# Fitting a minibinder to a Bacillus DUF1433 protein

Let's begin with the surface the binder covers. Our target, a DUF1433 domain-containing protein from Bacillus, presents strands rich in serine and threonine, with a hydrophobic patch to one side.

Here is the target: MILAIIMGGYLVNNDNEKTIQEEEIKKKAEEYTVKYLKEKHNLDVTITGSRFAPANFQTVFVSGYVTNDKNKTFSVDVEYANNYHISSISSSWDISDNK

And here is our starting binder, 94 residues long: DELLEKLKKLLIEMVEDVLESFGGKYDFDELYEEMEEKFEDIIEEYPEFKKNKEEGRKYLLALYNHIVLLQENGVPFTPKNVSKMFKNVLKNIQ

Co-folded model of the target and the binder:
Amino acid sequence: MILAIIMGGYLVNNDNEKTIQEEEIKKKAEEYTVKYLKEKHNLDVTITGSRFAPANFQTVFVSGYVTNDKNKTFSVDVEYANNYHISSISSSWDISDNK
Amino acid sequence: DELLEKLKKLLIEMVEDVLESFGGKYDFDELYEEMEEKFEDIIEEYPEFKKNKEEGRKYLLALYNHIVLLQENGVPFTPKNVSKMFKNVLKNIQ
């Protein structure tokens, strides 16, 4: 029933397509954040969520905490239109201690 | 370098003023809109920052996200405590 699925998806408005694309962007931003914090800071983290920054920044904020240390919270700026470059890390502790 | 440091200082001072005017409880959309409006005022007042507008927008976003993190964690805002935190945030921007 591939043709029926394609036609059903074709009838979906642009808002649904944008929502699916946005969820994929957020998922990738979360994956890049986990990888970056592990590779750069040797941290194992638990992602709690992600959200788009205000318009015109092409950025997702990815939030979470260090696994098994919920007092160590963070939020990362991920520039999804710039190869998911992480431009800023906000954290409740001095993350430079984890190099 | 000297110009970017002046911009960082102006942005921190602007954000402190905005937070003080909101009285410690924020609708984040309203907070961001006020911060962006004041940022544009800075660029208008100091045209020498026009070439650094994109860097300034990254600073603005990093400060905004840090405020969101602090409020979600229930960290109280005092002017002294906040100024040091903002300096650290902007020091580490990539």
């Amino acid at each position: 029933m591939i043709l029926a699925i394609i036609m059903g998806g074709y009838l979906v408005n642009n808002d649904n397509e944008k929502t699916i694309q946005e969820e994929e962007i957020k998922k990738k931003a979360e994956e890049y954040t986990v990888k970056y914090l592990k590779e750069k800071h040797n941290l194992d983290v638990t992602i709690t969520g992600s959200r788009f920054a205000p318009a015109n920044f092409q950025t997702v904020f990815v939030s979470g905490y260090v696994t098994n240390d919920k007092n160590k919270t963070f939020s990362v700026d991920v520039e999804y239109a710039n190869n998911y470059h992480i431009s800023s890390i906000s954290s409740s502790w001095d993350i430079s201690d984890n190099k | 370098d000297e110009l970017l440091e002046k911009l960082k200082k102006l942005l921190i001072e602007m954000v402190e003023d905005v937070l003080e005017s909101f009285g410690g409880k924020y609708d984040f959309d309203e907070l961001y809109e006020e911060m962006e409006e004041k940022f544009e005022d800075i660029i208008e007042e100091y045209p020498e920052f026009k070439k650094n507008k994109e860097e300034g927008r990254k600073y603005l976003l990093a400060l905004y996200n840090h405020i969101v993190l602090l409020q979600e964690n229930g960290v109280p805002f005092t002017p002294k405590n906040v100024s040091k935190m903002f300096k650290n945030v902007l020091k580490n921007i990539q």

The binder lays helix 3 across those strands, while its L61 and Y64, with Y32 from helix 2, cover the patch around target P54, F57 and F61. Every structure and binding change you'll meet comes from a computational model, not a measurement. Each design is built on the best so far, the current lead.

## Design 1

We mutate A to F at position 62, V to I at 68 and N to Q at 73, all in helix 3. This variant is predicted to bind worse. Binder F62 and I68 replace glancing contacts with packing on target S88 and F61, and Q73 still hydrogen-bonds to target T73. But the binder's tail loses its backbone pairing with target S87, which may outweigh the gains.

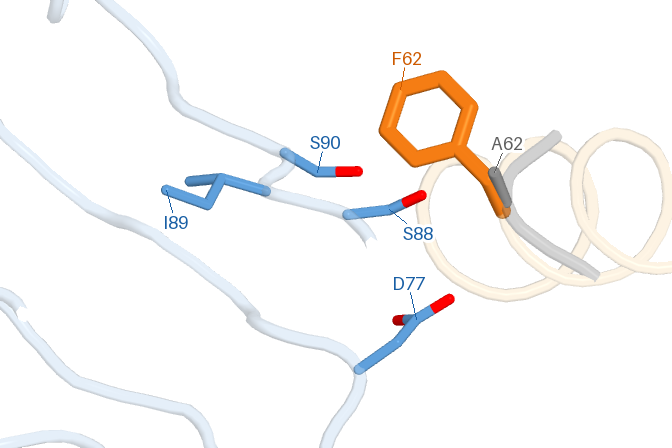
A to F at position 62 near target D77, S88 and S90, with the old side chain gray, the new one orange and target residues blue. These views use one predicted model apiece and draw its polar contacts as dashes; a bond that most other predictions lack is treated as absent in the text.

## Design 2

For L to H at position 69, in helix 3, we compute tighter binding. Leucine only packed against the strands. Histidine packs too, and hydrogen-bonds to target T73 and S90. A polar ring plausibly suits this hydroxyl-rich surface. This becomes the current lead.

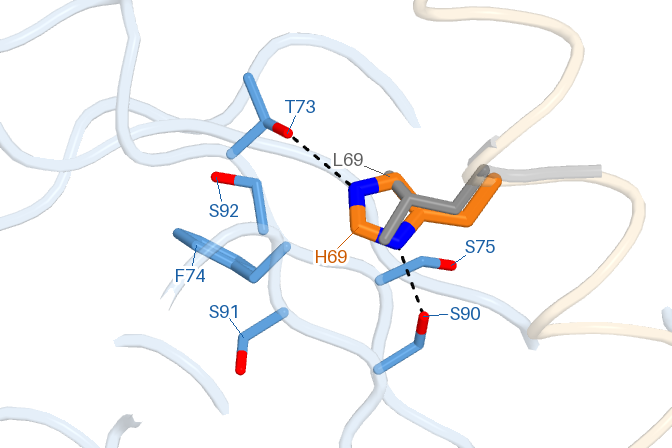
L to H at position 69, with target T73 to S75 and S90 to S92.

## Design 3

Take Y to M at position 32, N to M at 88 and I to F at 93. Predicted affinity improves on the current lead. M32 keeps tyrosine's contacts with target P54 and F57. In helix 4, M88 newly reaches target D94, and in the tail, F93 rests on target S87 and S88, which isoleucine only grazed. The added packing may help, though no mutation is isolated. We keep all three.

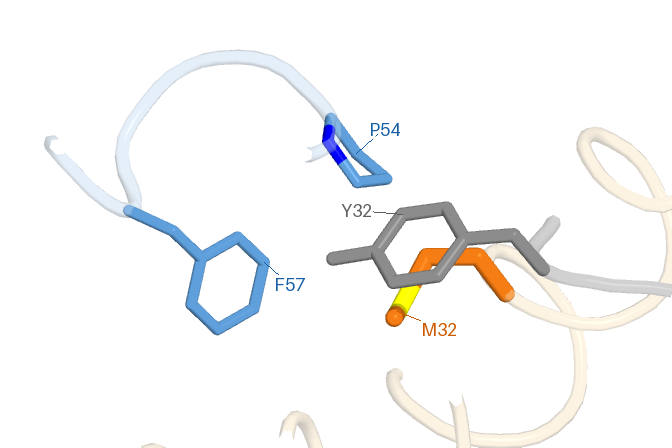
Y to M at position 32, beside target P54 and F57.

## Design 4

We check E to S at position 36, L to M at 61, E to D at 72 and N to Q at 92. In silico, it looks like a large downgrade. L61 covered target A53, F57, T59 and F61; methionine keeps only F57. The shorter D72 trades a salt bridge with target R51 for a hydrogen bond to target S63. These losses probably outweigh Q92's new contacts with target S88 and I89.

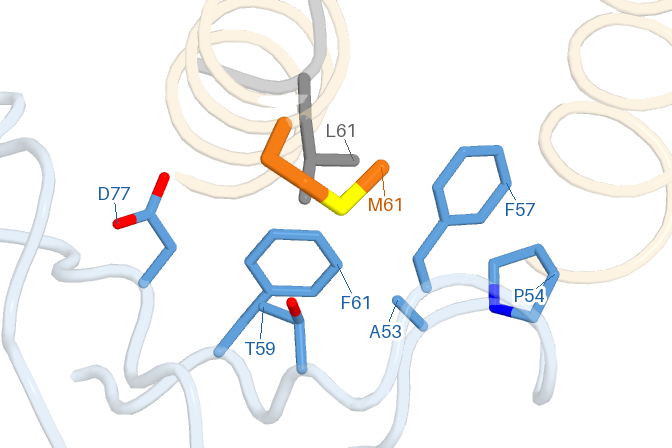
L to M at position 61, among target A53, F57, T59 and F61.

## Design 5

The model places Q to N at position 94 level with the current lead. The shorter tail residue loses a hydrogen bond to target Y36 but keeps its backbone bonds to target H85 and S87, and packs on S87. The bond to Y36 seems dispensable. The lead stays.

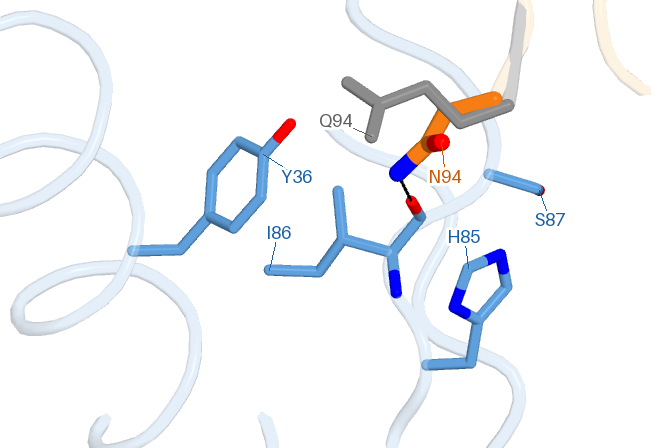
Q to N at position 94, with target Y36, H85 and S87.

## Design 6

We modify the binder through D to E at position 27, H to Q at 66, M to H at 85 and Q to N at 94, and its predicted affinity rises. E27 makes no lasting contact, binder H85 now brushes target S91 and S92, and Q66 bonds to target S90 through its backbone. N94 again gives up target Y36, but now bonds to the backbone of target I86. That mutation was neutral alone, so its companions probably contribute. All four join the current lead.

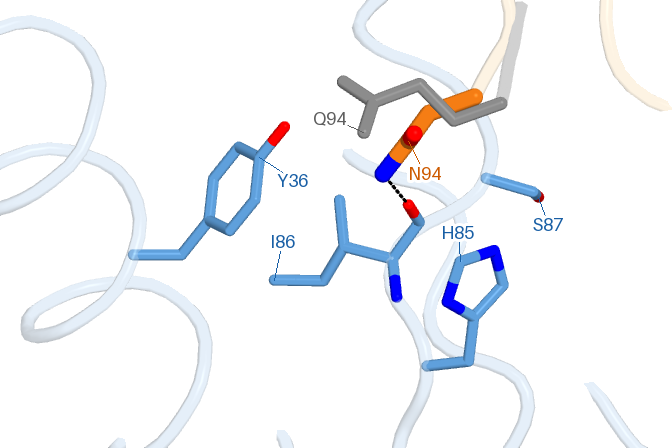
Q to N at position 94, with target Y36 and H85 to S87.

## Design 7

The variant with N to Y at position 73 is predicted to bind about as well. Both side chains lean on target T73, so the larger ring apparently finds nothing more to hold. We keep asparagine.

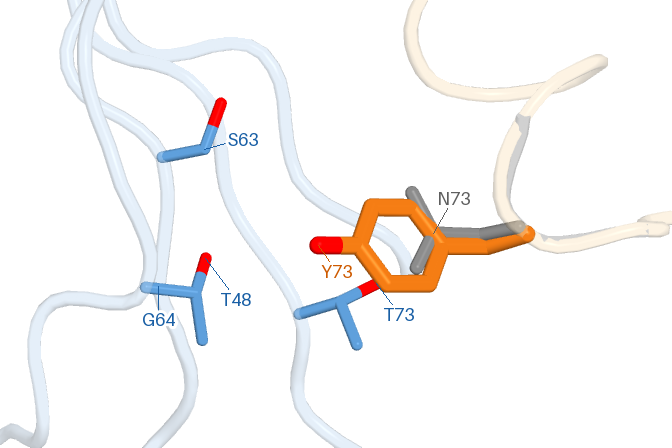
N to Y at position 73, near target S63 and T73.

## Design 8

For H to Q at position 69, M to N at 88 and N to I at 94, we compute weaker binding. Q69 loses histidine's hydrogen bonds to target T73 and F74 and packs only on target S75. N88 gives up methionine's packing on target W93 and D94. I94 gains packing on target Y36, I86 and I89, apparently too little to compensate.

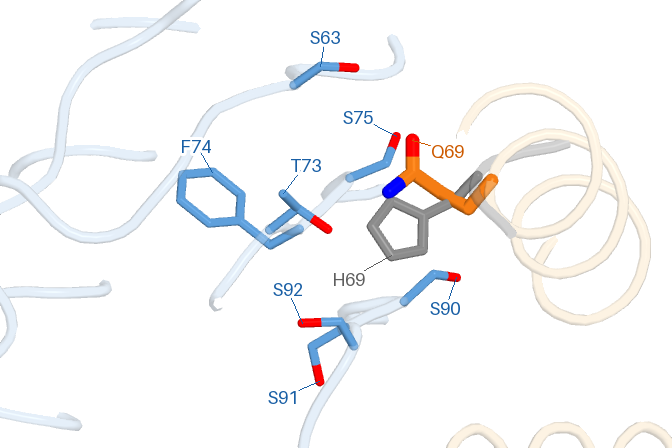
H to Q at position 69, with target T73, F74, S75 and S90.

## Design 9

Now take E to P at position 36, N to D at 65 and Q to F at 66. Predicted affinity declines sharply. N65 hydrogen-bonded to target D77; aspartate puts a like charge beside it, a likely source of repulsion. F66 loses the bond to target S90. Proline, a poor helix former, moves position 36's contact from target F57 to P54, and binder M32 loses both.

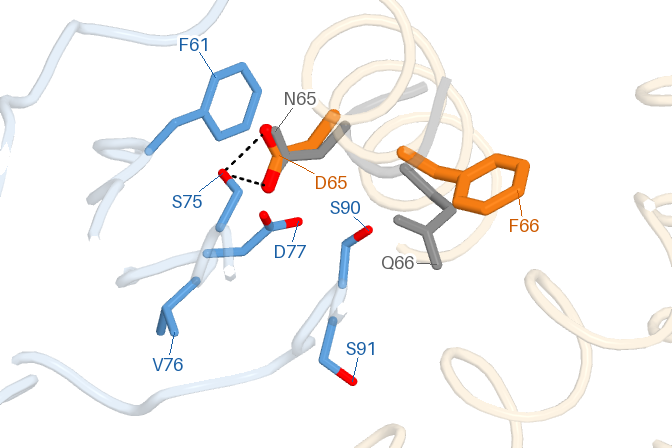
N to D at position 65 and Q to F at 66, near target S75, D77 and S90.

## Design 10

We check R to I at position 57, A to T at 62, F to E at 93 and N to M at 94. In silico, this is a major downgrade. The model cannot place the binder reliably, so we have no new contacts to read. In the lead, R57 holds target N56 and F57, and F93 covers target S87 and S88; either replacement could matter.

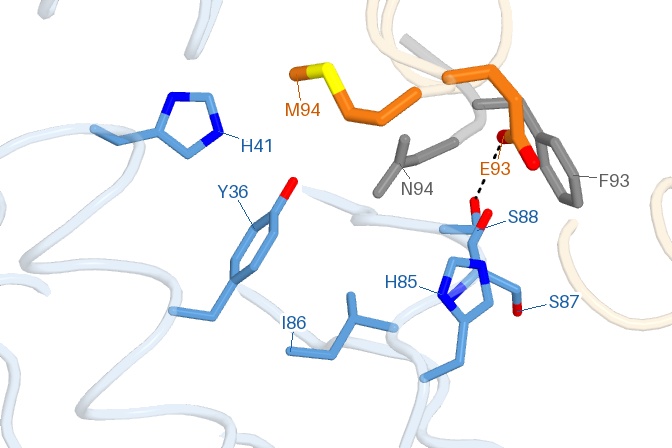
N to M at position 94 and F to E at 93, near target Y36 and H85 to S88.

## Design 11

With M to G at position 32, M to Y at 88, K to E at 91 and F to M at 93, the model puts us far below the current lead. Glycine abandons target P54 and F57. K91 had a salt bridge to target D94 and a hydrogen bond to target S96; glutamate makes neither, and may be repelled. Y88 and M93 also let go of target W93 and S87, respectively.

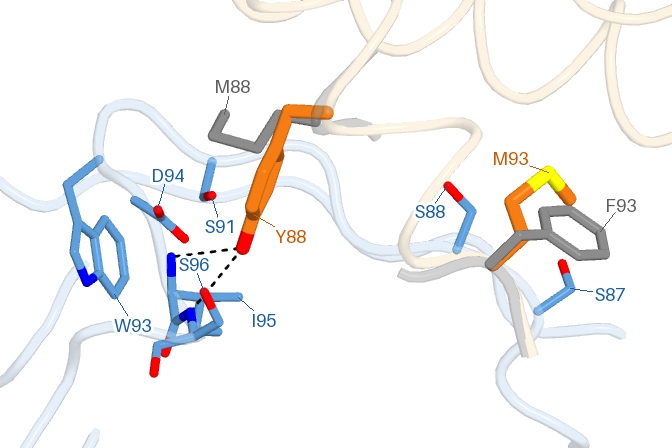
M to Y at position 88 and F to M at 93, with target S87, S88, W93 and D94.

## Design 12

Our only mutation is Y to M at position 64, and predicted affinity falls steeply. From helix 3, tyrosine lay against target P54 and F61; methionine finds no stable contact. Binder M32 also loses target P54. The broad ring appears to anchor this patch.

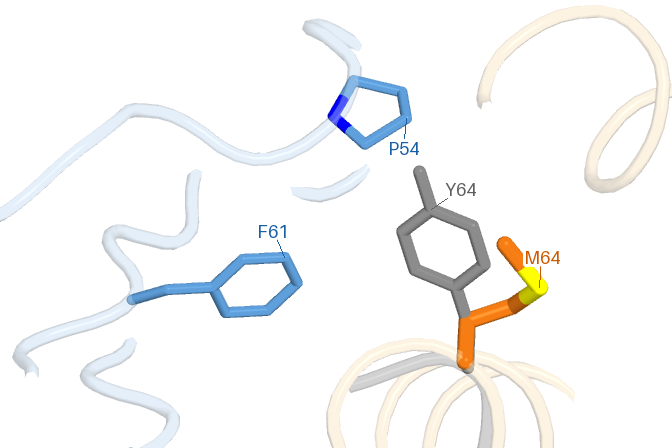
Y to M at position 64, beside target P54 and F61.

## Design 13

This variant carries A to Y at position 62, V to L at 89, K to T at 91 and N to R at 94. It is predicted to bind far worse, with no dependable arrangement to inspect. Tyrosine may crowd the space alanine occupied near target D77, S88 and S90, and threonine cannot replace lysine's salt bridge to target D94.

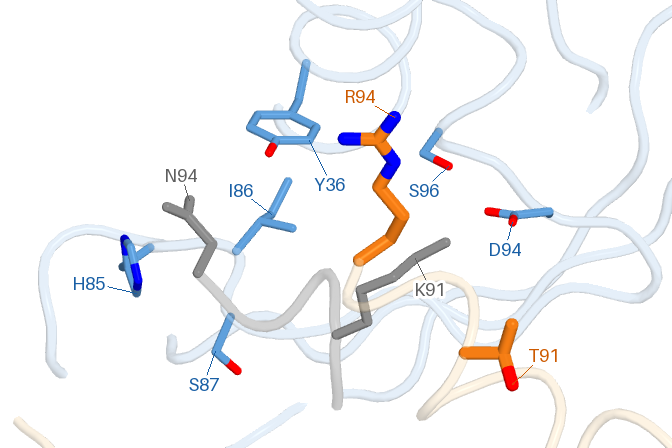
N to R at position 94 and K to T at 91, laid onto the earlier design's pose near target S87, D94 and S96.

## Design 14

For K to H at position 58, A to I at 62, N to E at 73 and N to L at 92, we compute much weaker binding. The binder's placement is uncertain, so contacts can't settle why. Possible causes include losing K58's salt bridge to target E79 and adding bulk at 62.

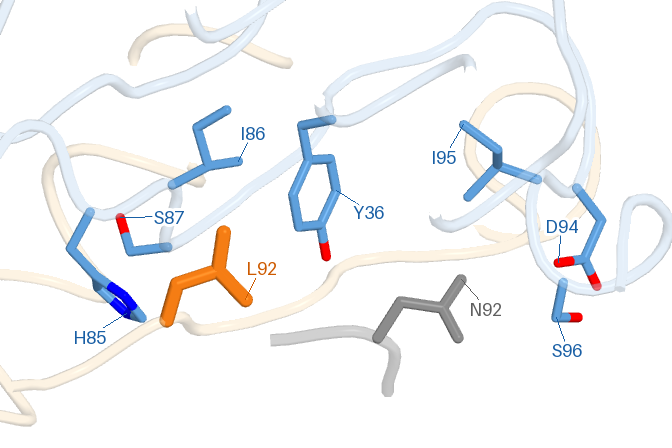
N to L at position 92, laid onto the earlier design's pose near target D94, I95 and S96.

## Design 15

Consider Y to F at position 64, N to T at 65, V to L at 68 and E to D at 72. Predicted affinity drops far below the current lead's. F64 keeps target F61 but swaps target P54 for F57. T65 bonds to target D77 but no longer to target S75, and D72 again loses target R51. L68's new packing on target R51 and F61 seems insufficient to compensate.

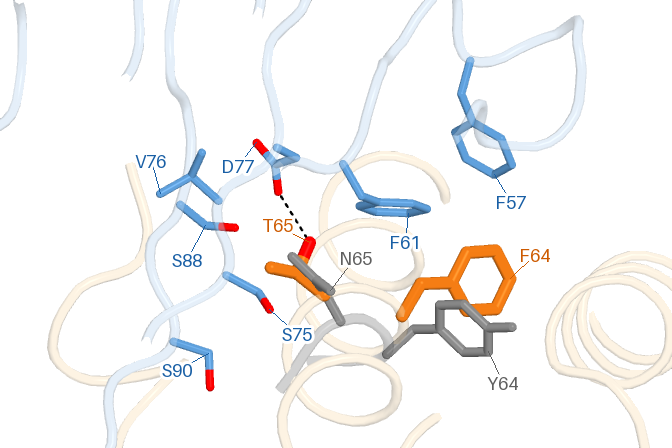
N to T at position 65 and Y to F at 64, with target F57, F61, S75 and D77.

## Design 16

We check Q to A at position 66, H to N at 69, M to E at 88 and N to Q at 94. In silico, it looks like a downgrade. A66 only skims target S90. N69 bonds to that serine but leaves target T73 and F74. E88 loses target W93 and D94, perhaps through charge repulsion, and binder K91's salt bridge goes too. Q94 drops the bond to target I86.

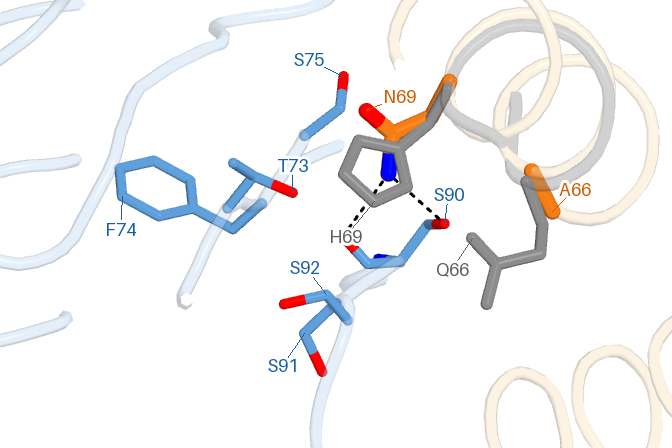
H to N at position 69 and Q to A at 66, near target T73, S75 and S90.

## Design 17

Given N to Y at position 65, E to S at 72 and N to V at 94, the model ranks the binder far below the current lead. No trustworthy complex emerges. Tyrosine may be too large for asparagine's place by target S75 and D77, and serine cannot form a salt bridge with target R51.

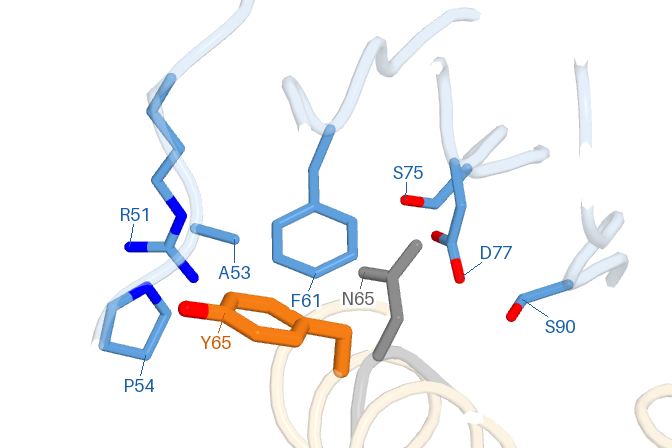
N to Y at position 65, among target F61, S75 and D77.

## Design 18

We alter the binder through F to A at position 39, H to F at 69, M to N at 88 and N to Q at 94, and expected affinity falls a long way. F69 keeps most of histidine's packing but none of its hydrogen bonds, suggesting a ring alone is not enough. However, N88 also loses target W93 and D94, and A39, off the interface, might loosen the fold. Q94 regains target Y36.

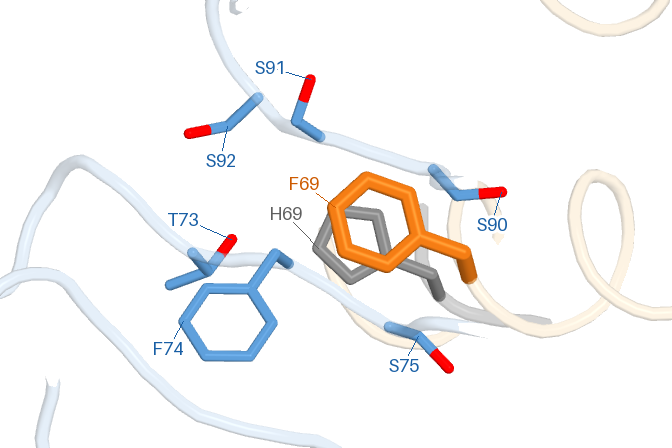
H to F at position 69, with target T73, F74 and S90 to S92.

## Design 19

The variant with K to A at position 58, K to Y at 91 and N to V at 94 is predicted to bind far worse. The lysines' salt bridges to target E79 and D94 disappear. V94 still pairs with target S87 but loses target H85 and I86. Lost charge pairing is a plausible cause, though it isn't tested alone.

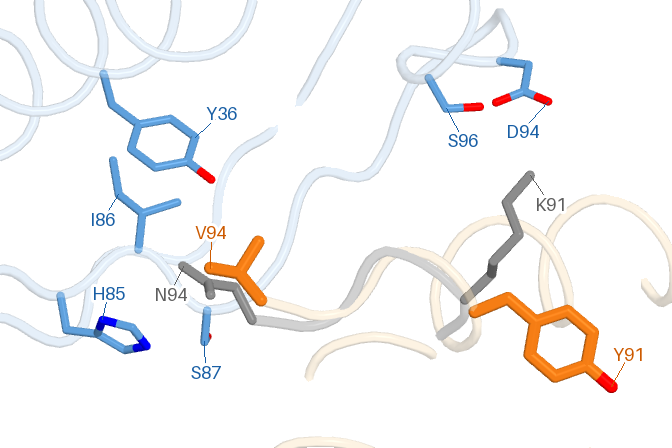
N to V at position 94 and K to Y at 91, near target H85, S87, D94 and S96.

## What this target wants

Our best is design 6, which inherits the mutations of designs 2 and 3 and is predicted to bind far better than the start, with a confidently modelled interface.

Here is its sequence: DELLEKLKKLLIEMVEDVLESFGGKYEFDELMEEMEEKFEDIIEEYPEFKKNKEEGRKYLLALYNQIVHLQENGVPFTPKNVSKHFKMVLKNFN

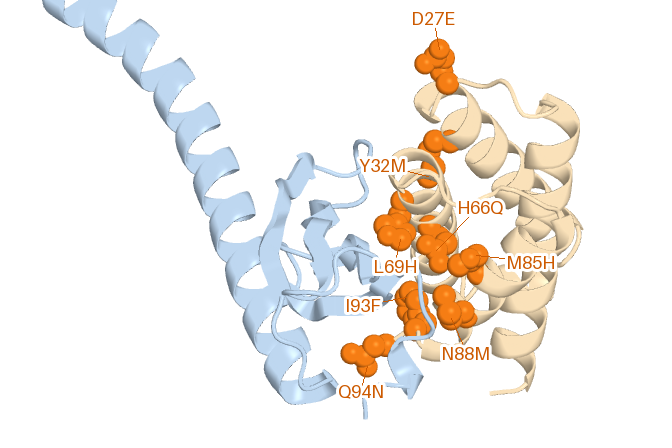
The whole final complex, target pale blue and binder pale orange, with side chains that differ from the start as orange spheres.

The clearest lessons come from single mutations in helix 3. The predictions favor tyrosine at 64, against target P54 and F61, and histidine at 69, which both packs and hydrogen-bonds around target T73.

The rest comes mostly from combined mutations, so hold it more loosely. The predictions favor leucine at 61 and methionine at 32 on the hydrophobic patch, and a neutral amide at 65 for target S75 and D77. They favor complementary charges, with binder K58, E72 and K91 facing target E79, R51 and D94. Toward the tail, they favor hydrophobic packing from binder M88 and F93, and a backbone at 94 that pairs with target S87.

And they steer us away from enlarging binder A62, from placing acids beside target D77 or D94, and from giving up salt bridges or the hydrogen bonds of binder N65 and H69 in exchange for extra packing.